The target is a DUF3304 domain-containing protein from Burkholderiaceae.

Target sequence: MNHLKRILTSFSLLLVATGCSALGQQGYVDVSVRTANYTEMSVDYILYDQSGKNLGMGGRANPFSKGGTGGSSCCAMLPGPGETIRVSWDEIPPGRSKGTTRHYTRDVVVIGPPPIPHDAYDYMITRFFPNQQVEVELVSEPEESLENWAPSPRRDQLFYGRRVMRQIGE

Starting binder: MIEEMKEEVRELLEIVEEKRELMSDEDYYHISDYLDVVYELASRGRLTKEKFDKYINIAKEKMKEVMQ

Structure prediction before any mutation:
């Protein structure tokens, strides 16, 4: 059963699993999800882990020209910064457009700092960009920011009704 | 109670949607985002009644300013 070729394959899997265990022991974070859509298609998406397990979280957002956001969803244990998350989404032609709904899937590494360990509002932004590019970022903001009426510098301008285009990686 | 807080925020969000035409995009999205955050913190059991009422009153004051 455990021949050299299987041992090498298992060793590679064990190295990855050992690496993931050693590097990602805290791997998942308890967060809500927000959506920023920099495309001109409506999006509707579901989040999965790397193995294809439905994480019970997703979202939808209007096209960029229609605000580019949707509501938030609370809450789930999601892969945190440095971990891989799978985004499975539909691009839906808006309004009177004649195109067809298209389905895409992408595995991405979650970016952002680890969550702040005290009174903070933690959320995971899924960003959709043209040409089927996707970004997932953890944001952590102090709860006390709610005591003043100012836009958070860490949120996309879309969340404040400002149509400022963003590029992936920015 | 968490469910009562969530219901109160949902009612405010409904008003925000009903009065959408009275607001600029910036005001609409800012108020909606603020209420979404309050909803989420309440959902997580993170807000005392005192803090919840404080944030709700801030949101209501802004709604009155922009819906005139």

Nothing here was measured in a laboratory: all structures and effects on binding are a model's predictions.

## Trial 1: D33Y, K62Y

The starting binder is the first template, and with D33Y and K62Y it underperforms in silico. On binder helix 2, D33 forms salt bridges with target R34 and R155. Tyrosine cannot pair with those charges and contacts target L146 instead. On helix 3, Y62 loses the lysine's packing against target W149, and the binder shifts position. Either loss could be responsible.

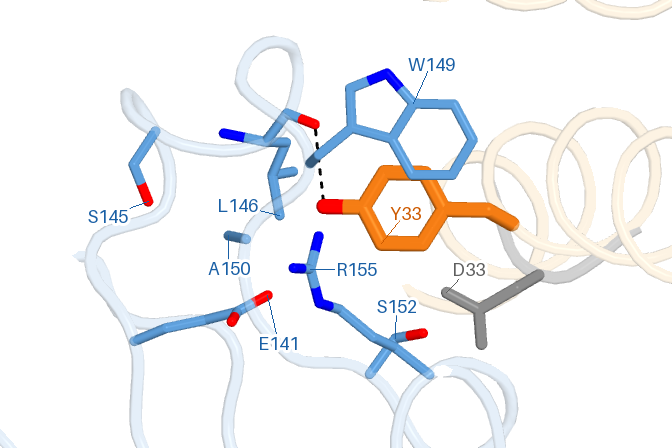
D33Y near target L146, W149 and R155, with the old side chain in gray, the new in orange and target residues in blue. These views use one predicted model apiece and draw its polar contacts as dashes; the text counts only contacts that most of the models share.

## Trial 2: H30W, V37R, Y55F

Computed binding goes down with H30W, V37R and Y55F. W30 lacks the histidine's hydrogen bond to target W149 and its contact with Y160. R37 gains a salt bridge to target E141 but brings positive charge close to target R34, which may offset the gain. F55 rests against target L146 just as the tyrosine does.

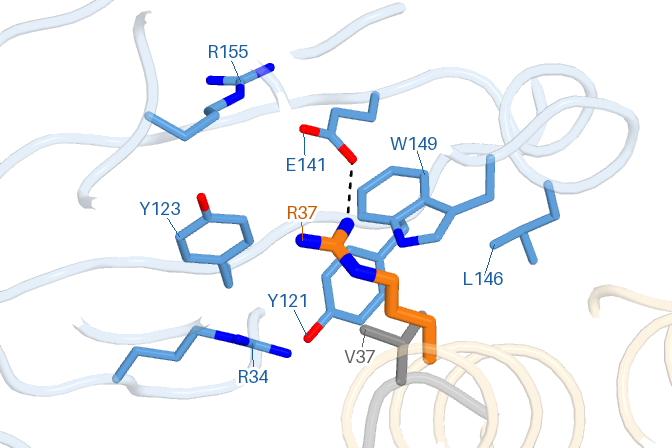
V37R among target R34, Y121, E141 and L146.

## Trial 3: H30K, V37R, E40N

The combination of H30K, V37R and E40N is predicted to be deleterious. K30 leaves target W149 and P151 and sits near R162, while R37 again reaches target E141 but lies close to R155. Both new charges therefore risk repulsion. The shorter N40 also gives up the glutamate's hydrogen bonds to target S32 and Y121.

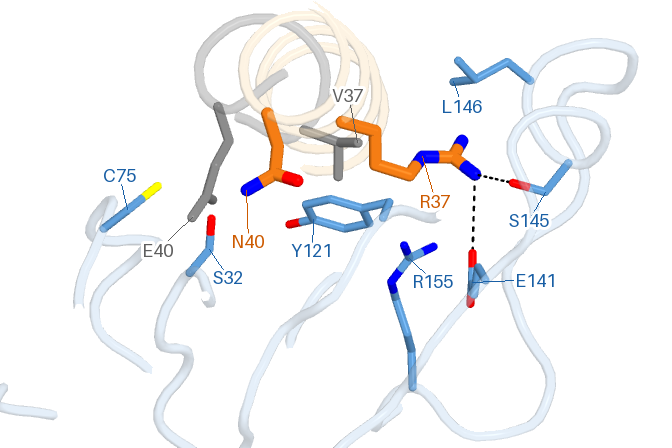
E40N and V37R with target S32, Y121, E141 and R155.

## Trial 4: D36T, R44K, R46K

With D36T, R44K and R46K, the binder outperforms the template in silico. K44 keeps the arginine's contact with target C75 and adds packing and a backbone hydrogen bond at target D30. Position 36 only grazes the target before and after, and loop residue 46 loses its hydrogen bond to the target's A120 backbone. Elsewhere, binder Y55 gains a hydrogen bond to target E143. The mutations cannot be credited separately, and all three enter the template.

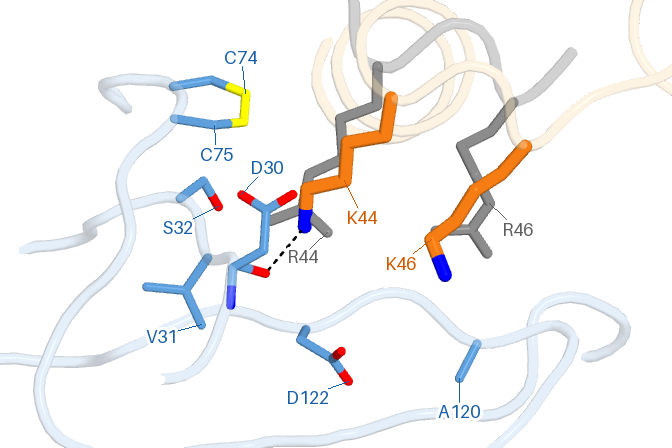
R44K and R46K beside target D30, C75 and A120.

## Trial 5: A59G

A59G is predicted to be neutral. This helix 3 alanine only brushes target W149, and glycine makes no lasting contact, so the methyl group seems to contribute little. The template keeps A59.

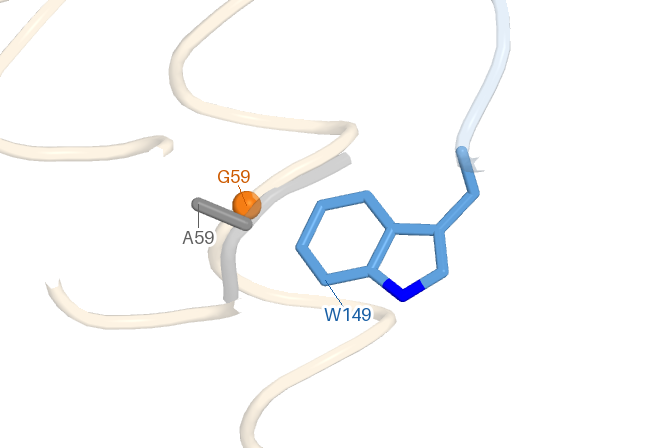
A59G next to target W149.

## Trial 6: H30F, Y34F, V37F

H30F, Y34F and V37F make the design much less likely to bind, by the model. No reliable placement is found, so only the old contacts offer clues. H30 nestles among target W149, A150, P151 and Y160, Y34 hydrogen-bonds to the target's L146 backbone, and V37 lies against target Y121 and L146. Phenylalanine cannot supply that hydrogen bond and may crowd the valine's site.

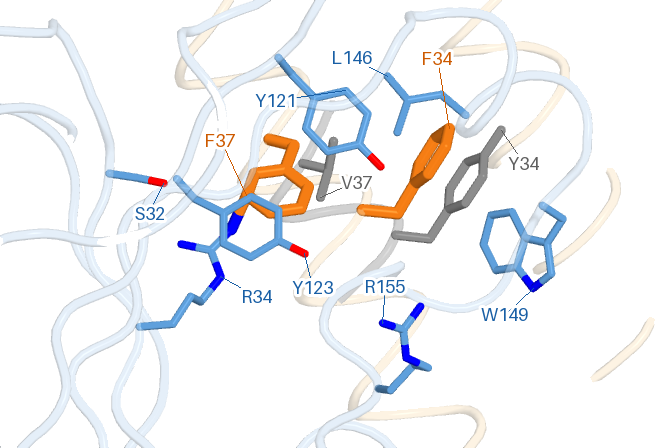
V37F and Y34F with target Y121, L146 and W149.

## Trial 7: K46Q

Computed binding holds about level with K46Q. The loop lysine is only marginally in contact here, whereas glutamine hydrogen-bonds to target E143 and the A120 backbone. Such bonds may merely replace ones made with water, leaving little net gain. The mutation is not kept.

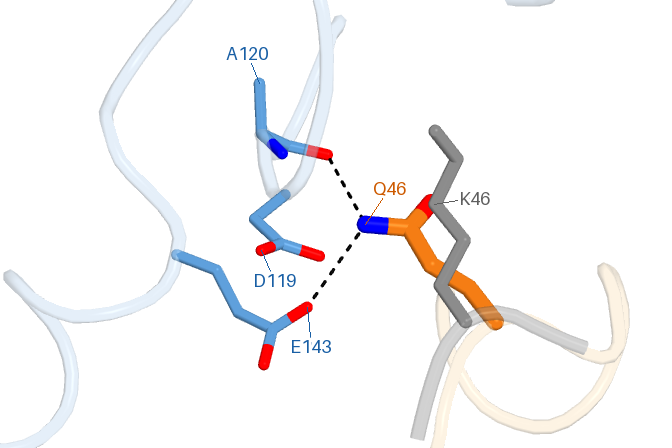
K46Q near target D119, A120 and E143.

## Trial 8: K54F, K62A

Together, K54F and K62A are predicted to be strongly deleterious. In the template, K54 forms a salt bridge with target E147, and K62 lies against target W149. The mutations remove the charge from one and most of the side chain from the other, and the model can no longer place the binder with confidence. Helix 3 may depend on either contact or both.

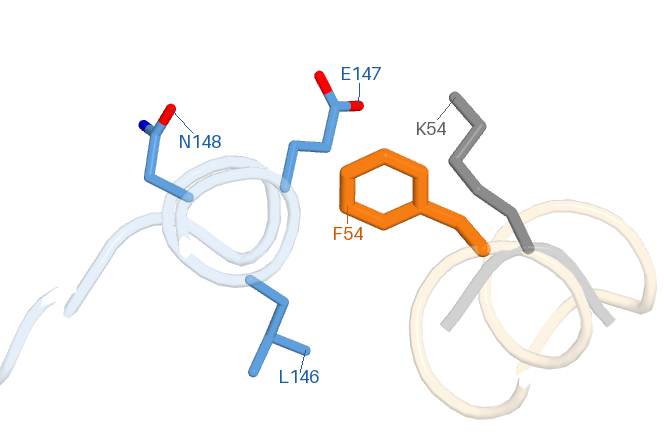
K54F, overlaid on the template's pose, beside target L146, E147 and N148.

## Trial 9: Y55F

On its own, Y55F outperforms the template in silico and is carried forward. The ring keeps its packing against target L146 but loses its contacts with E143, including a hydrogen bond. Elsewhere, binder H30 regains its hydrogen bond to target W149, and K54 packs against target E147. A purely nonpolar ring may let these neighbors settle better. The same mutation appears in trial 2, showing how a combination can conceal a useful change.

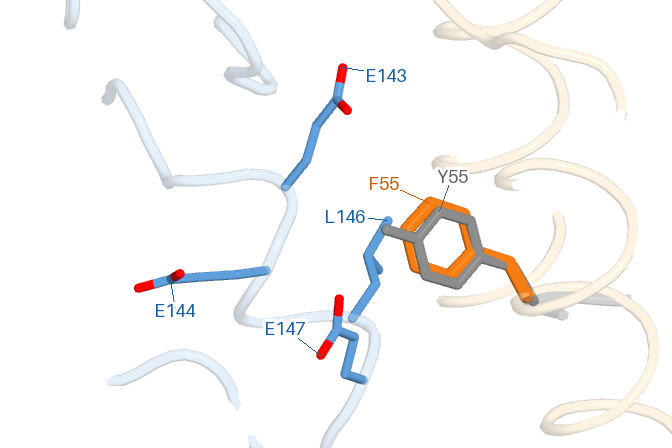
Y55F with target E143, L146 and E147.

## Trial 10: E40A, K51R

E40A and K51R send computed binding sharply down. E40 hydrogen-bonds to target S32, S72 and Y121, whereas alanine retains only a contact with C74. R51 keeps the lysine's salt bridge to target E143 but not the one to D119. Farther along helix 2, binder E26 and Y29 lose their partners too. Dismantling the glutamate's network is a plausible cause, though it is not isolated here.

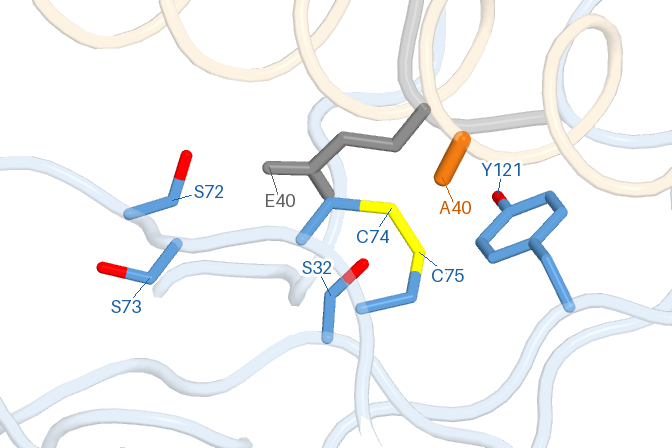
E40A facing target S32, S72, C74 and Y121.

## Trial 11: A42V

By the model, A42V leaves the design about as likely to bind as before. Neither side chain at this helix 2 position makes a stable contact with the target, and the template stays as it is.

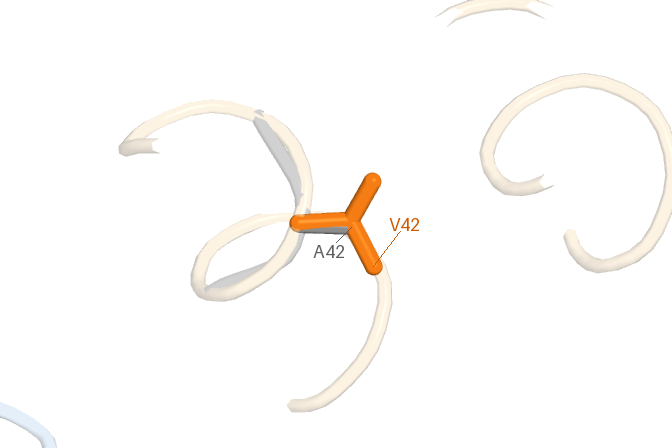
A42V, with no target residue near enough to draw.

## Trial 12: M23I, E40S

The variant carrying M23I and E40S underperforms by a wide margin in silico. Loop position 23 has no consistent target contact in either form. Serine can hydrogen-bond but appears too short to reach the glutamate's target partners, S32, S72 and Y121. The binder shifts, and its E26 and Y29 again lose their usual contacts. With trial 10, this suggests that E40 helps hold the whole helix in place.

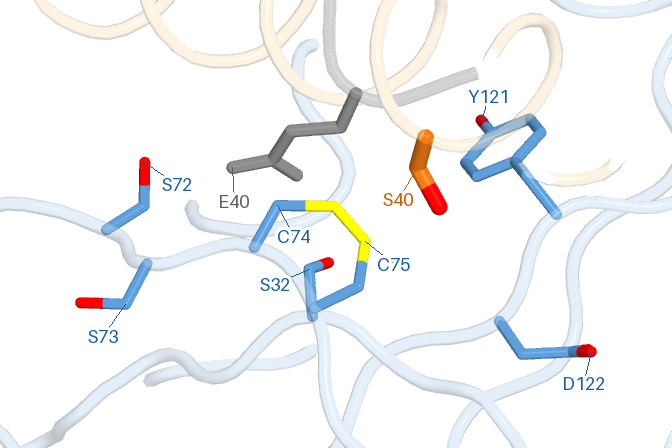
E40S with target S32, S72, C74 and Y121.

## Trial 13: M5K, A42V

Pairing M5K with A42V is predicted to be beneficial, and both join the template. Neither position engages the target before or after, although binder L47 gains packing against target E143, and F55 against target E147. Since A42V alone is neutral, the gain points to M5K on helix 1, or to the pair. Direct contacts do not explain it.

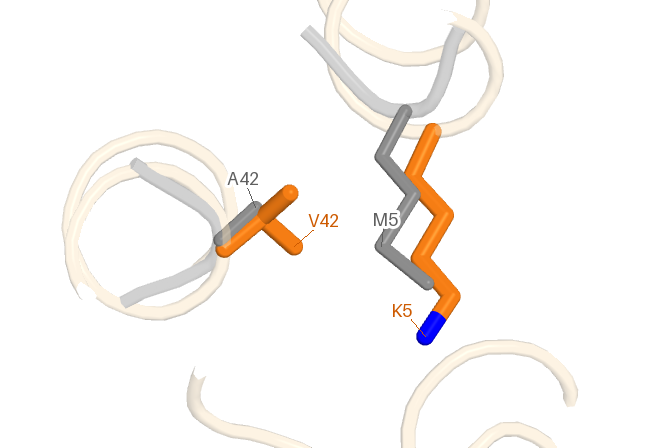
M5K and A42V, with no target residue close enough to show.

## Trial 14: H30W, K44R

H30W with K44R is less likely to bind, by the model. R44 keeps the lysine's backbone hydrogen bond to target D30 and adds bonds to S32 and D122. W30, however, contacts only target W149, where histidine also reaches A150, P151 and Y160. Binder I31, I58 and K62 all lose their packing against W149. Trial 2 shows similar losses, suggesting that the larger ring disturbs this cluster.

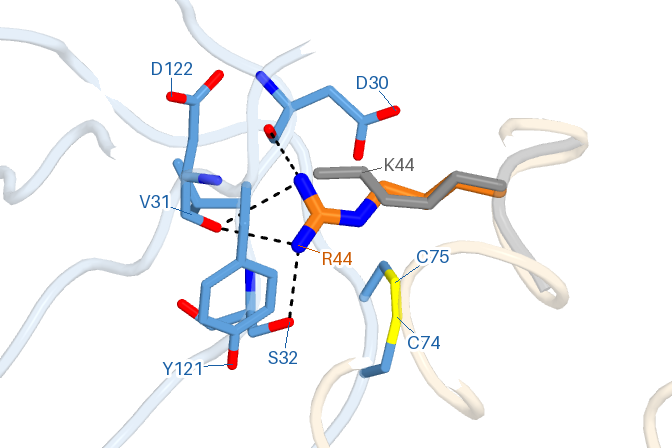
K44R among target D30, S32, C74, C75 and D122.

## Trial 15: Y29H, L41Y, L47R

With Y29H, L41Y and L47R, computed binding drops steeply. H29 preserves the contacts with target Y160 and G161, and Y41 adds a hydrogen bond to target E143. R47 trades packing against E143 for salt bridges to it and target D119. Meanwhile, binder H30, K44 and K46 each lose a contact. These changes do not readily explain so large a drop, though polar groups may be costly where leucines are packed.

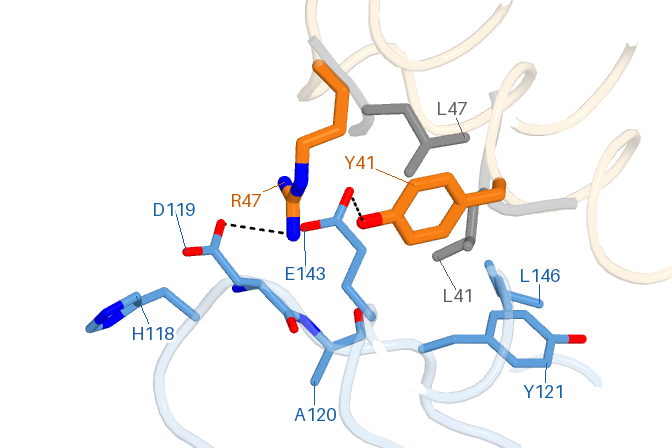
L41Y and L47R near target D119, Y121 and E143.

## Trial 16: I31A, V37A

I31A and V37A are predicted to be highly deleterious. A31 scarcely reaches target W149, against which isoleucine packs, while A37 still touches target Y121 and L146 with a smaller side chain. Binder Y29 moves from target Y160 and G161 to T69 and G70. Helix 2 probably needs some of this lost nonpolar bulk to stay seated.

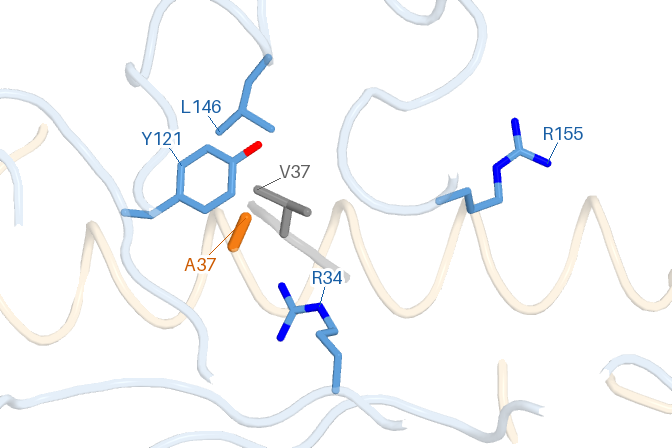
V37A beside target Y121 and L146.

## Trial 17: V37R, K46L, F55Y

A design with V37R, K46L and F55Y greatly underperforms in silico. R37 keeps the valine's partners but once more approaches a target arginine, now R154. L46 loses the hydrogen bond that K46 makes to the target's A120 backbone in this template. Y55 bonds to target E147 but reverses the mutation of trial 9. The binder also shifts, and all three mutations could contribute.

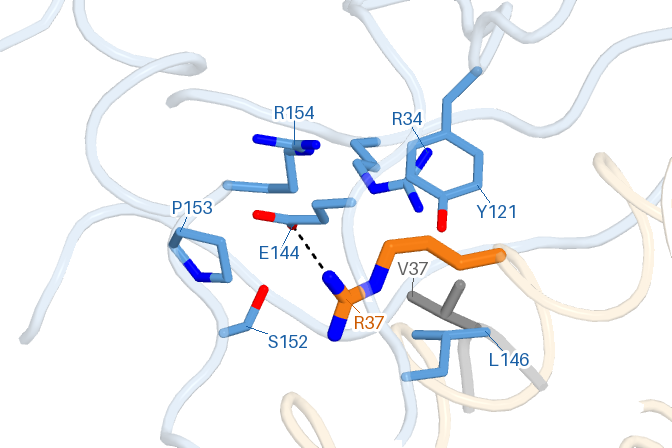
V37R with target Y121, L146 and R154.

## Trial 18: H30D, Y34M, L41W

The model rates H30D, Y34M and L41W together as far less likely to bind, and gives no dependable arrangement of the complex. The mutations remove two rings that pack against target W149, along with the tyrosine's hydrogen bond to the L146 backbone. Tryptophan may also be too large for the leucine's place against target Y121 and E143.

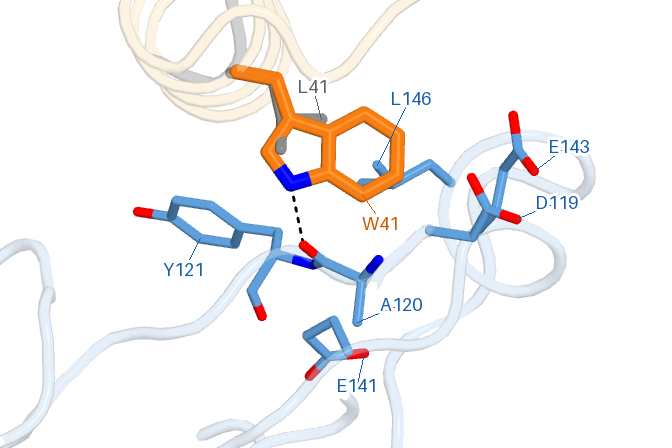
L41W near target Y121, E143 and L146.

## Trial 19: Y29L, L41R, K44Q

Computed binding falls markedly with Y29L, L41R and K44Q. L29 contacts target R155 in place of Y160 and G161. R41 stays against target Y121 and forms a salt bridge with E143. It also bonds to the target's A120 backbone, while binder K46 loses its bond there. Q44 still hydrogen-bonds to target D30 but leaves C74, and binder D33 loses its salt bridge to target R155. The new polar contacts apparently do not repay these losses.

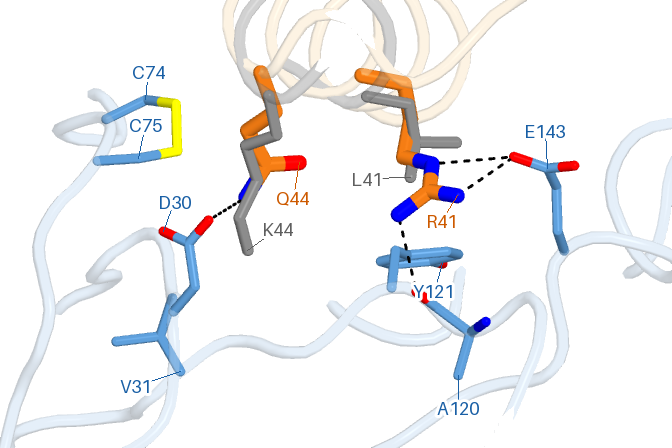
K44Q and L41R with target D30, C75, A120, Y121 and E143.

## The final design

The best design comes from trial 13 and carries M5K, D36T, A42V, R44K, R46K and Y55F. It far outperforms the starting binder in silico, and its interface is predicted with confidence.

Final binder: MIEEKKEEVRELLEIVEEKRELMSDEDYYHISDYLTVVYELVSKGKLTKEKFDKFINIAKEKMKEVMQ

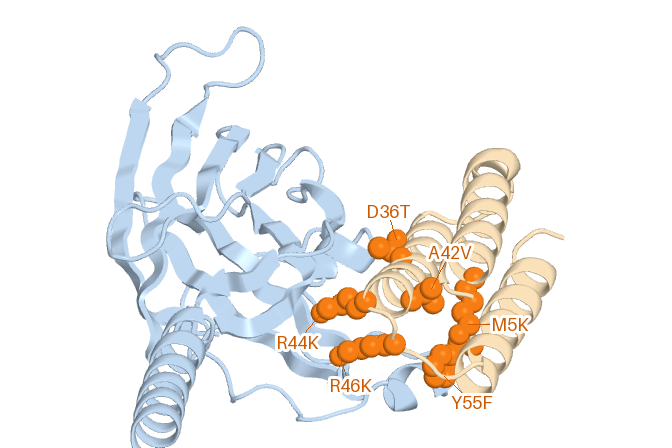
The whole final complex, with the target in pale blue, the binder in pale orange and side chains that differ from the start as orange spheres.

## What this target wants

The predictions favor a binder that covers target Y121, L146 and W149 with closely fitting side chains. These are the aliphatic I31, V37, L41 and I58, the hydrogen-bonding rings of H30 and Y34, and F55, where phenylalanine is preferred to tyrosine. Binder Y29 extends this surface to target Y160 and G161.

Around that patch, the model favors a long acidic E40 for target S32, S72 and Y121, with acidic E26 and D33 facing the target's arginines. Binder K51 and K54 complement target E143, E144 and E147, while K44 and K46 bond to the target's backbone and K62 rests on its W149.

The predictions disfavor designs that shorten binder position 40, put arginine at 37, replace H30, enlarge L41, or trim I31 and V37 together. Because those mutations come in combinations, their individual costs remain inferences. Extra hydrogen bonds and salt bridges do not by themselves raise predicted binding, especially when existing packing is lost.